Client: Here is the target, a GIY-YIG nuclease family protein: MAFYLVRARPRRELVAELSHRLEQGEFHQLRPFGHALTHSLQEARWDSAAREAVWEEEDYCTPPLAQERAAVLDRYFENLRVERVREGEGWQQIASLPSLWEPATNPDGEGARP

And here is the starting nanobody: QVQLVESGGGLVQAGGSLRLSCAASGSSISPYDMGWYRQAPGKQRDFLAVIITDGRTNYADSVKGRFTISRDNAKNTAYLQMNSLKVEDTAVYYCAAYEYFEGLTTYWGQGTQVTVSS

Predicted structure:
């Protein structure tokens, strides 16, 4: 089973939509990769110097990530690149990066989050 | 740090229109992407619209063609024009500002109630 460290630049106008669809679990129904993709995107990190999202992705197709790109990734990201890794090594390489999905709060309301 | 205050909510008949305003203070909105969300009781928060710093926009399918997001950086304000309102649009509406400094950071307003009666 193959794993990839993925780097891609988010399309800024679509990031809020992606966040919403991830929260709704909309990708779980995409077989066979939907749960792995959901987990990878929820845990994605942010490389501020490169302005890229970075995550480890489990490979379910040939060529690597072809189905994930067609169904989801190409809509939300550009300049997608992959590097083959062993399971967990991609996450280890990026463990020091902050989460892509950093919640923040307005000072008056520690978050209007429900 | 930017602070956001929504206004313009209220009671409106189905088929009517409202314009929501999101006034910012503490900093300029110029470097932020601006967004609108809503939350009905017992439901998850729904994304509605975003306008990025260069003016490009994106809308949720449920509001596309009925709602329009805009911004006026000189007035430090973002807007949501809501037309053809439906009872299911009843919710608390939240303004958001996005920053990409250390990941995607979202600053939220307090919300404004919109109630659409049949």

How does it sit on the target?

Consultant: The structures and binding effects we discuss are all computed, and none is measured. Numbering runs sequentially along each chain, with no antibody scheme.

The nanobody lies against a helical stretch of the target. D33 in CDR1 forms a salt bridge with target R12. In CDR2, R56 pairs with target E13, I52 rests on target R12 and E13, and N58 touches target L14 while hydrogen bonding to E17. Framework F47 covers target A16, E17 and H20. In CDR3, Y100 meets target R12 and W46, while L104 leans on target W101 and makes backbone hydrogen bonds with that loop's L100 and E102.

Client: What does T53Y+T106M do to the binder?

Consultant: It ranks lower than the start, which remains the working design. T53 in CDR2 only grazes target R12, as T106 in CDR3 does target A104 and T105. With both enlarged, the candidate has no reliable placement, and neither edit can be singled out.

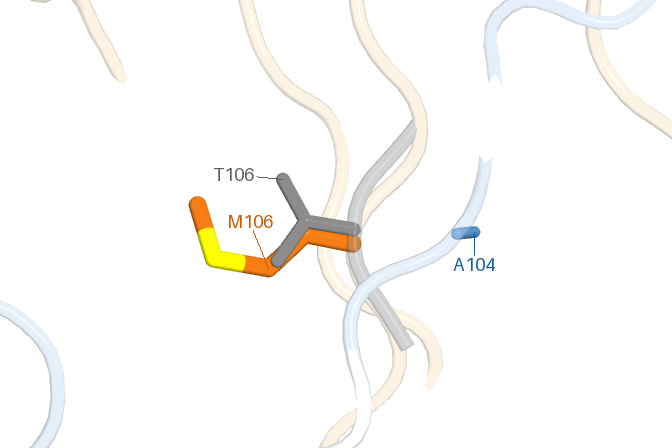
Binder T106M is shown near target A104, with the old side chain gray, the new one orange and the target blue. Only one of the repeated predictions is pictured each time, with dashes for its possible hydrogen bonds; the text counts only contacts that most of the models share.

Client: How about Y100L in CDR3?

Consultant: That scores above the start and becomes the working design. Leucine keeps tyrosine's contacts with target R12 and W46. Binder F101 gains a backbone hydrogen bond to target W46 and binder L104 reaches target V15, although binder F47 leaves target A16 and binder V50 leaves target E13. The smaller side chain may let CDR3 settle closer.

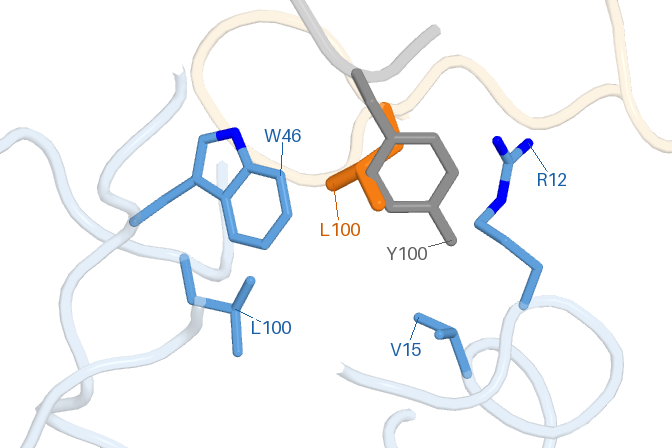
Binder Y100L appears among target R12, V15, W46 and L100.

Client: And N58E in CDR2?

Consultant: It is predicted to be very harmful, so N58 stays. Glutamate still touches target L14, but the hydrogen bond to target E17 gives way to two neighboring negative charges. This spot probably suits a small neutral amide, and repulsion may add to the cost.

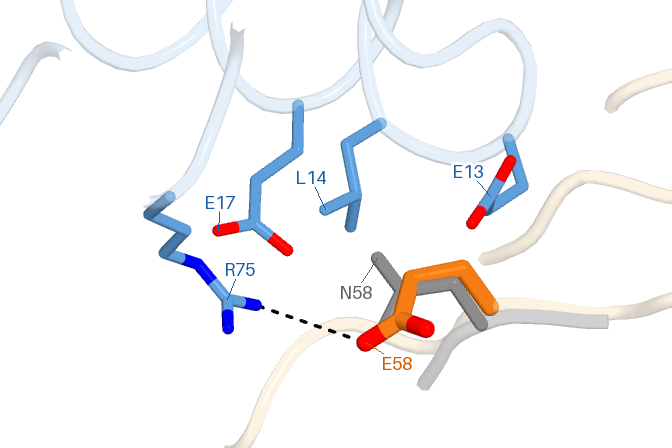
Binder N58E is drawn with target E13, L14, E17 and R75.

Client: What happens with L104F in CDR3?

Consultant: It ranks higher and joins Y100L in the working design. Phenylalanine preserves the backbone bonds and the packing against target V15 and W101, and adds target A16 and S19. Its longer reach plausibly fills more space between the target's helix and loop, even though binder L100 loses touch with target R12.

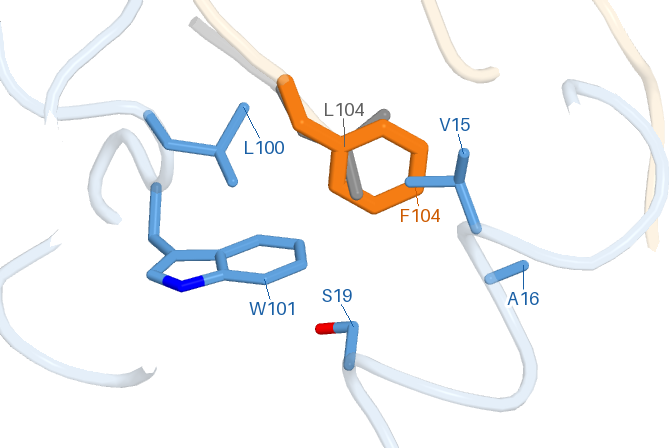
Binder L104F is shown with target V15, A16, S19, L100 and W101.

Client: What about E102R+F104A, both in CDR3?

Consultant: The pair scores below the working design and is dropped. Binder E102 only brushes the target, and arginine merely skims target W46. Alanine holds none of F104's contacts steadily, including the backbone bonds. Losing the ring is the likelier cause, though the edits aren't separated.

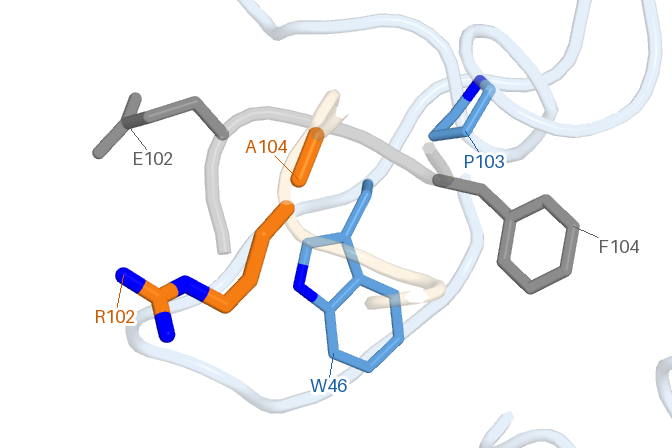
Binder E102R+F104A appears near target W46 and P103, with the old binder laid onto the new pose.

Client: And F104Y alone?

Consultant: It is predicted to be harmless, with no real gain, so F104 stays. Tyrosine retains the backbone bonds and target V15, A16 and W101, but gives up S19. That suggests the hydroxyl is tolerated and the serine contact is dispensable.

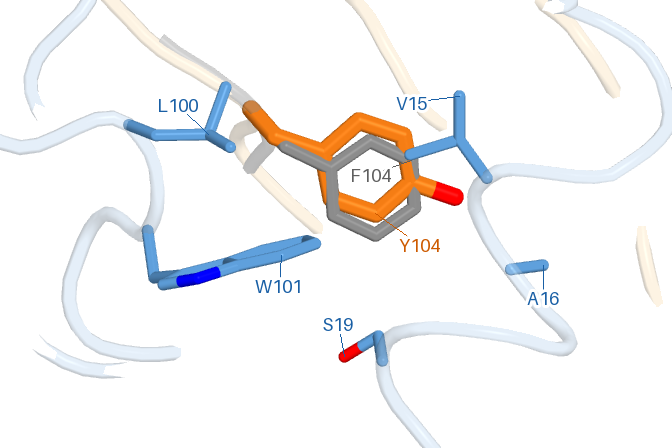
Binder F104Y is drawn among target V15, A16, S19, L100 and W101.

Client: How does E102D+F104A fare?

Consultant: It ranks far lower and is set aside. Aspartate hardly reaches target W46, and alanine trades F104's packing and backbone bonds for a glancing touch on target P103. The binder shifts, and its R45 loses a salt bridge to target E23. Both alanine candidates suffer, but their difference suggests that binder position 102 also matters.

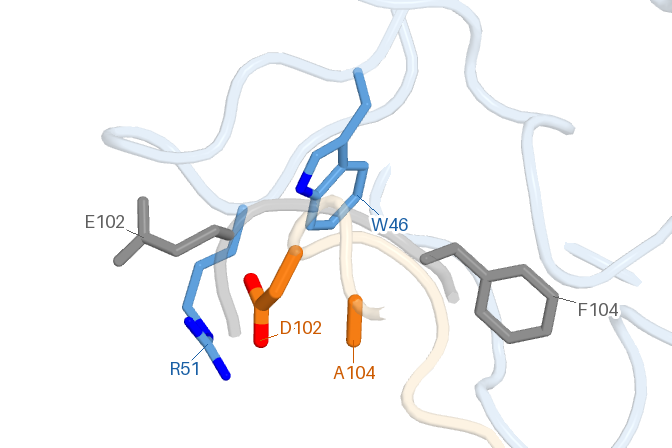
Binder E102D+F104A appears near target W46 and R51, with the old binder overlaid on the new pose.

Client: What does R56Y do in CDR2?

Consultant: It scores below the working design, which keeps R56. The salt bridge to target E13 disappears, and tyrosine finds no lasting contact in return. A rigid ring may be unable to follow arginine's flexible path to that glutamate.

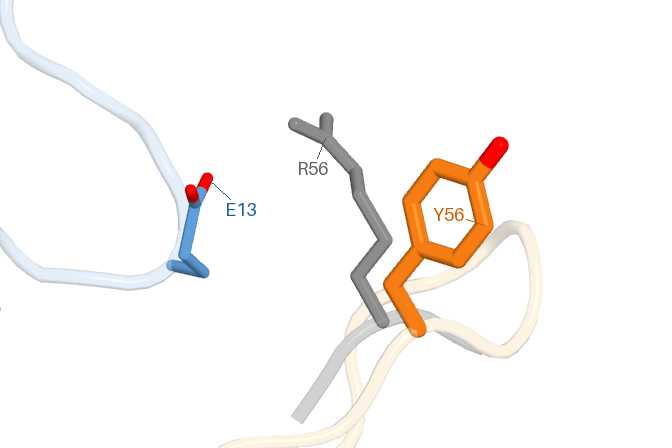
Binder R56Y is shown with target E13.

Client: And R56Q+F104S?

Consultant: That is predicted to be very harmful and isn't kept. It removes both the charge facing target E13 and the ring lying against target V15, A16, S19 and W101. Either loss could matter, but the candidate's position is too uncertain to describe new contacts.

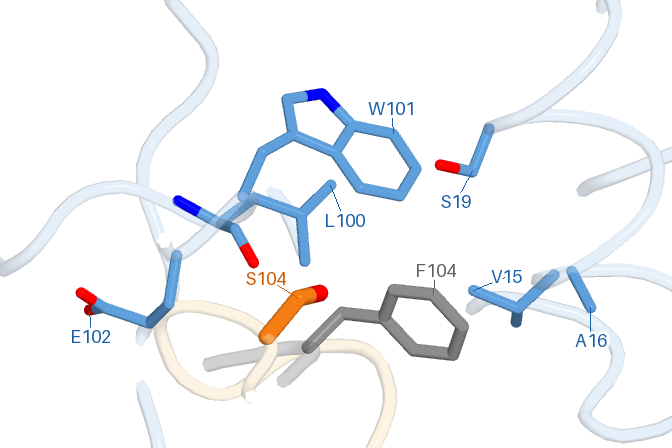
Binder F104S is laid onto the earlier design's pose beside target V15, A16, S19, L100, W101 and E102.

Client: What about D33P in CDR1?

Consultant: It ranks far lower, so D33 remains. Aspartate both lies against target R12 and pairs with its charge, whereas the proline candidate has no dependable pose. Proline cannot make the salt bridge and may also distort the backbone.

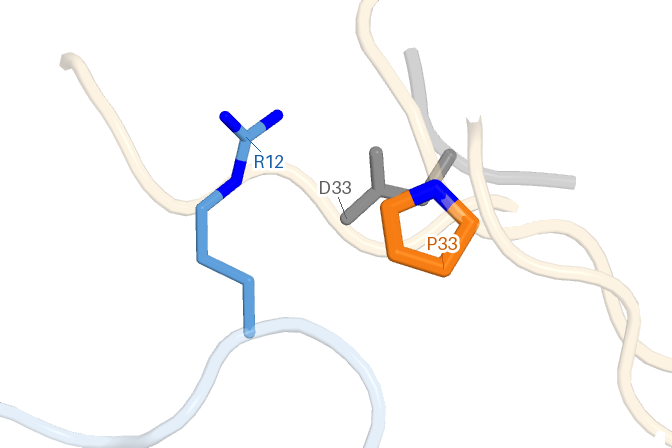
Binder D33P is drawn beside target R12.

Client: How does R56M compare?

Consultant: It scores about level with the working design and isn't adopted. Methionine lies against target E13 in place of the salt bridge, while binder R45 loses its pairing with target E23. Set beside tyrosine, this suggests that a flexible chain reaching target E13 can suffice without a charge.

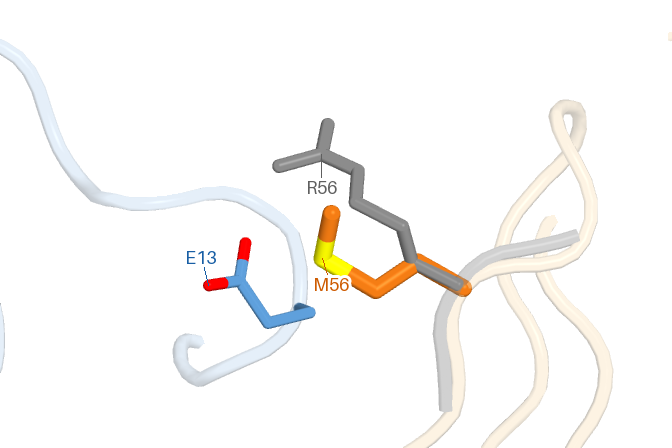
Binder R56M appears next to target E13.

Client: What comes of L100D+T105S in CDR3?

Consultant: The candidate scores far below the working design and is discarded. Binder L100 rests on target W46, while binder T105 scarcely meets target E102. No trustworthy pose emerges after the edits. Putting a charge against tryptophan is a plausible cost, but serine's share is unknown.

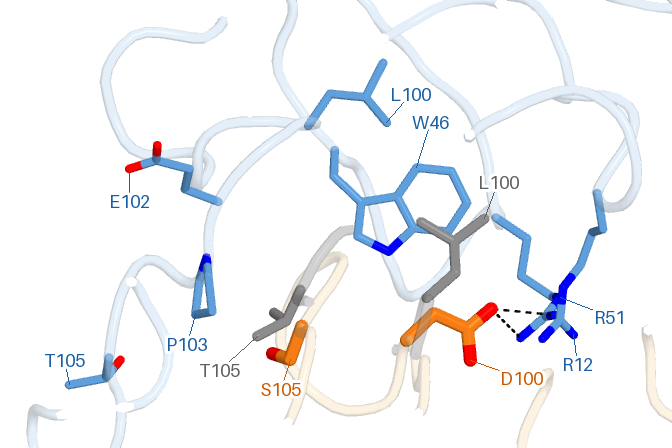
Binder L100D+T105S is shown with target R12, W46, R51, L100, E102, P103 and T105.

Client: And N58I+E102Q?

Consultant: This pair ranks far lower, leaving the working design unchanged. It cannot be placed with confidence. Isoleucine lacks the amide that hydrogen bonds to target E17, which may explain the drop, although neutralizing the lightly engaged binder E102 could contribute.

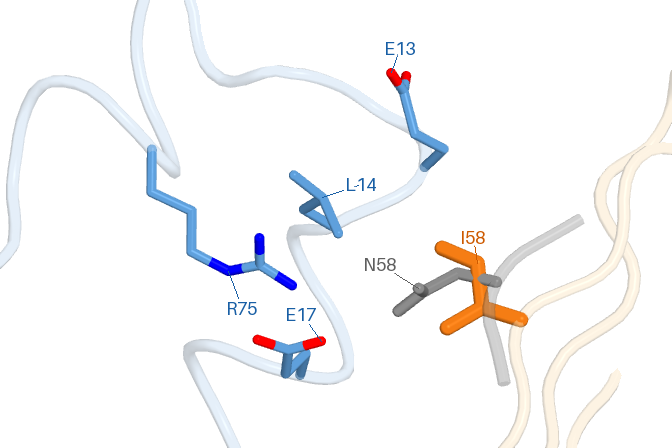
Binder N58I appears among target E13, L14, E17 and R75.

Client: What about N58Y by itself?

Consultant: It is predicted to be very harmful, so asparagine stays. Tyrosine keeps target L14, lies against E17, and hydrogen bonds to target E17 and R75, while binder D33 loses its packing on target R12. These contacts don't readily explain so large a drop; the site may simply fit asparagine closely.

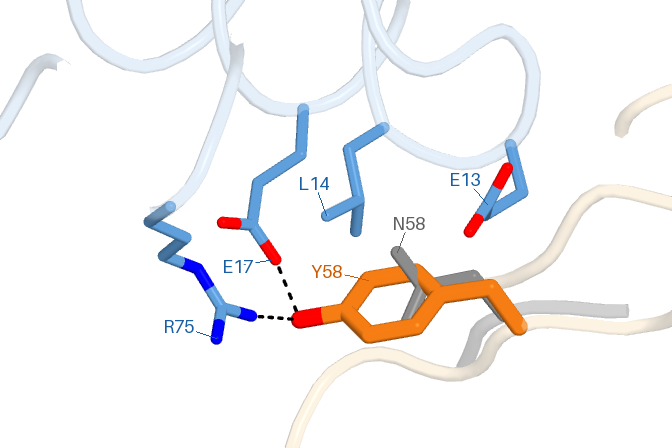
Binder N58Y is shown beside target E13, L14, E17 and R75.

Client: How does Y98W+T105I do in CDR3?

Consultant: It scores below the working design and is left behind. Tryptophan touches target A16 as tyrosine does, and isoleucine exchanges a faint contact with target E102 for packing against target P103. Binder F47 also regains target A16, so the contacts offer no clear reason for the decline.

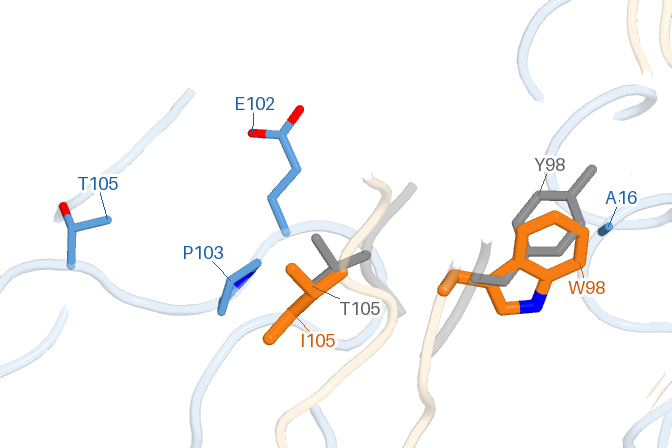
Binder Y98W+T105I is drawn with target A16, E102, P103 and T105.

Client: And Y98L+T106G, in the same loop?

Consultant: It ranks far higher, and both edits enter the working design. The pose shifts: binder position 98 moves from target A16 to P114, and position 106 switches its backbone hydrogen bond from target T105 to A112. Binder F47 picks up target A16, and binder L100 reaches target V15.

Some contacts go, including binder R45's salt bridge to target E23, and binder K64 approaches the like charge of target R75. The smaller side chains and glycine's flexibility may let CDR3 fit the target's C-terminal tail, but the credit belongs to the pair.

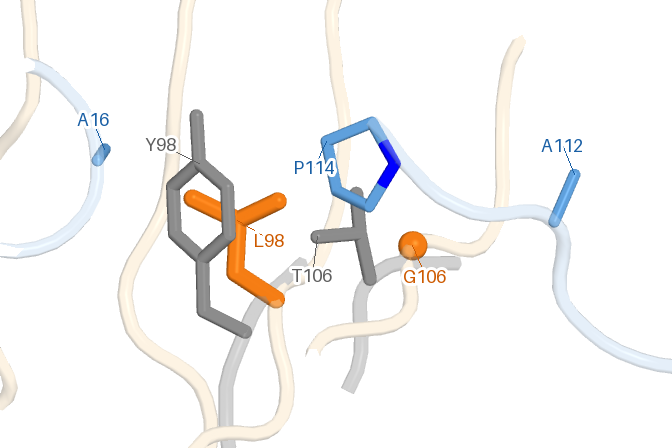
Binder Y98L+T106G appears with target A16, A112 and P114.

Client: What does Y107V do in CDR3?

Consultant: It is predicted to be harmful, so Y107 is retained. Tyrosine lies against target E110 and G111 in that tail, while valine makes no persistent contact. It is probably too short to span the gap.

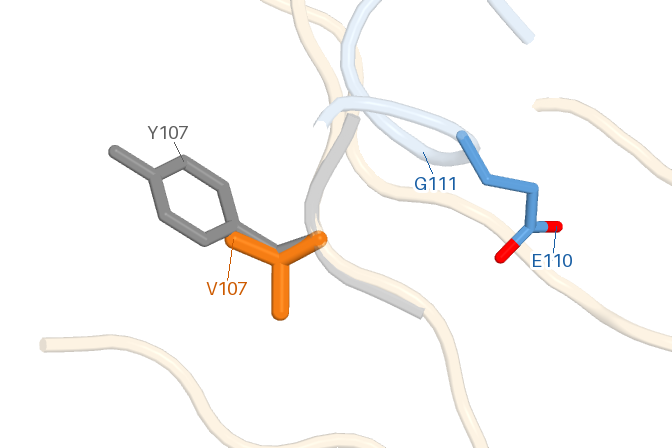
Binder Y107V is shown near target E110 and G111.

Client: And F104M?

Consultant: It ranks about the same, and the working design keeps F104. Methionine preserves the packing on target A16, S19, W101 and P114 and the backbone bond to W101, and adds target R113. An aromatic ring therefore seems optional if the side chain reaches far enough.

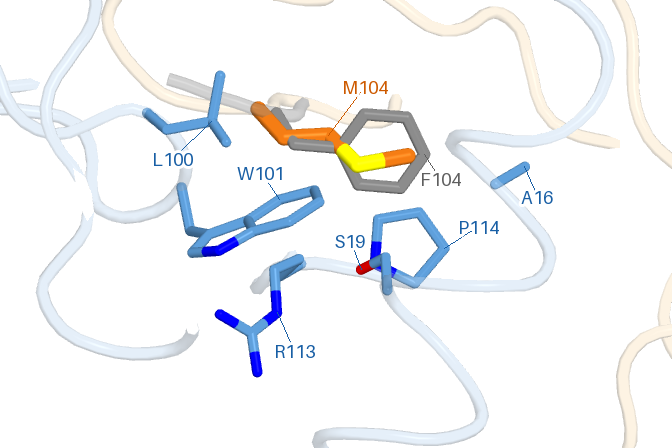
Binder F104M is drawn among target A16, S19, L100, W101, R113 and P114.

Client: Which design comes out best overall?

Consultant: The one carrying Y98L+Y100L+L104F+T106G, which scores far above the start and has a confidently predicted interface.

Its sequence is: QVQLVESGGGLVQAGGSLRLSCAASGSSISPYDMGWYRQAPGKQRDFLAVIITDGRTNYADSVKGRFTISRDNAKNTAYLQMNSLKVEDTAVYYCAALELFEGFTGYWGQGTQVTVSS

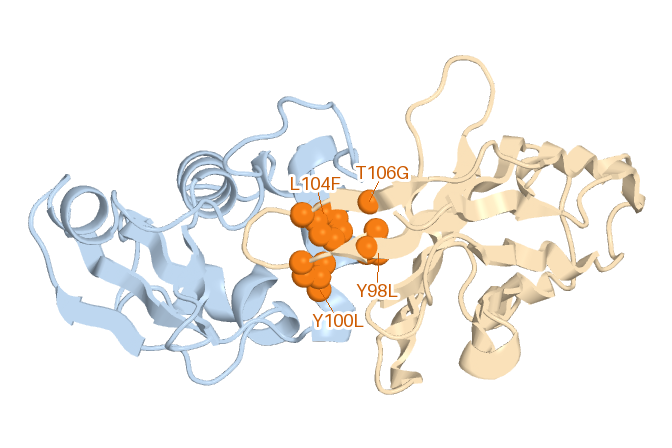
The whole final complex shows the target in pale blue, the binder in pale orange and the side chains that differ from the start as orange spheres.

Client: So what does this target want from a binder?

Consultant: Along the target's helix, the predictions favor keeping the starting partners: binder D33 for target R12, and the small neutral amide of binder N58 for target L14 and E17. Binder position 56 suits a long, flexible side chain that reaches target E13, either arginine or methionine. Binder F47 and I52 supply packing, though no candidate changes them.

In CDR3, they favor leucine at 100, near target R12 and V15, and a large, mostly nonpolar side chain at 104 that spans target A16 and W101. Phenylalanine, tyrosine and methionine all serve there. Toward the target's tail, they favor binder L98 together with G106, and Y107 against target E110 and G111. Backbone hydrogen bonds tie CDR3 to both the target's loop and its tail.

The predictions argue against proline at binder position 33, glutamate or tyrosine at 58, tyrosine at 56 and valine at 107. Small residues at 104, aspartate at 100 and isoleucine at 58 also look risky, though each appears only alongside another edit. Extra contacts alone are no assurance of stronger predicted binding.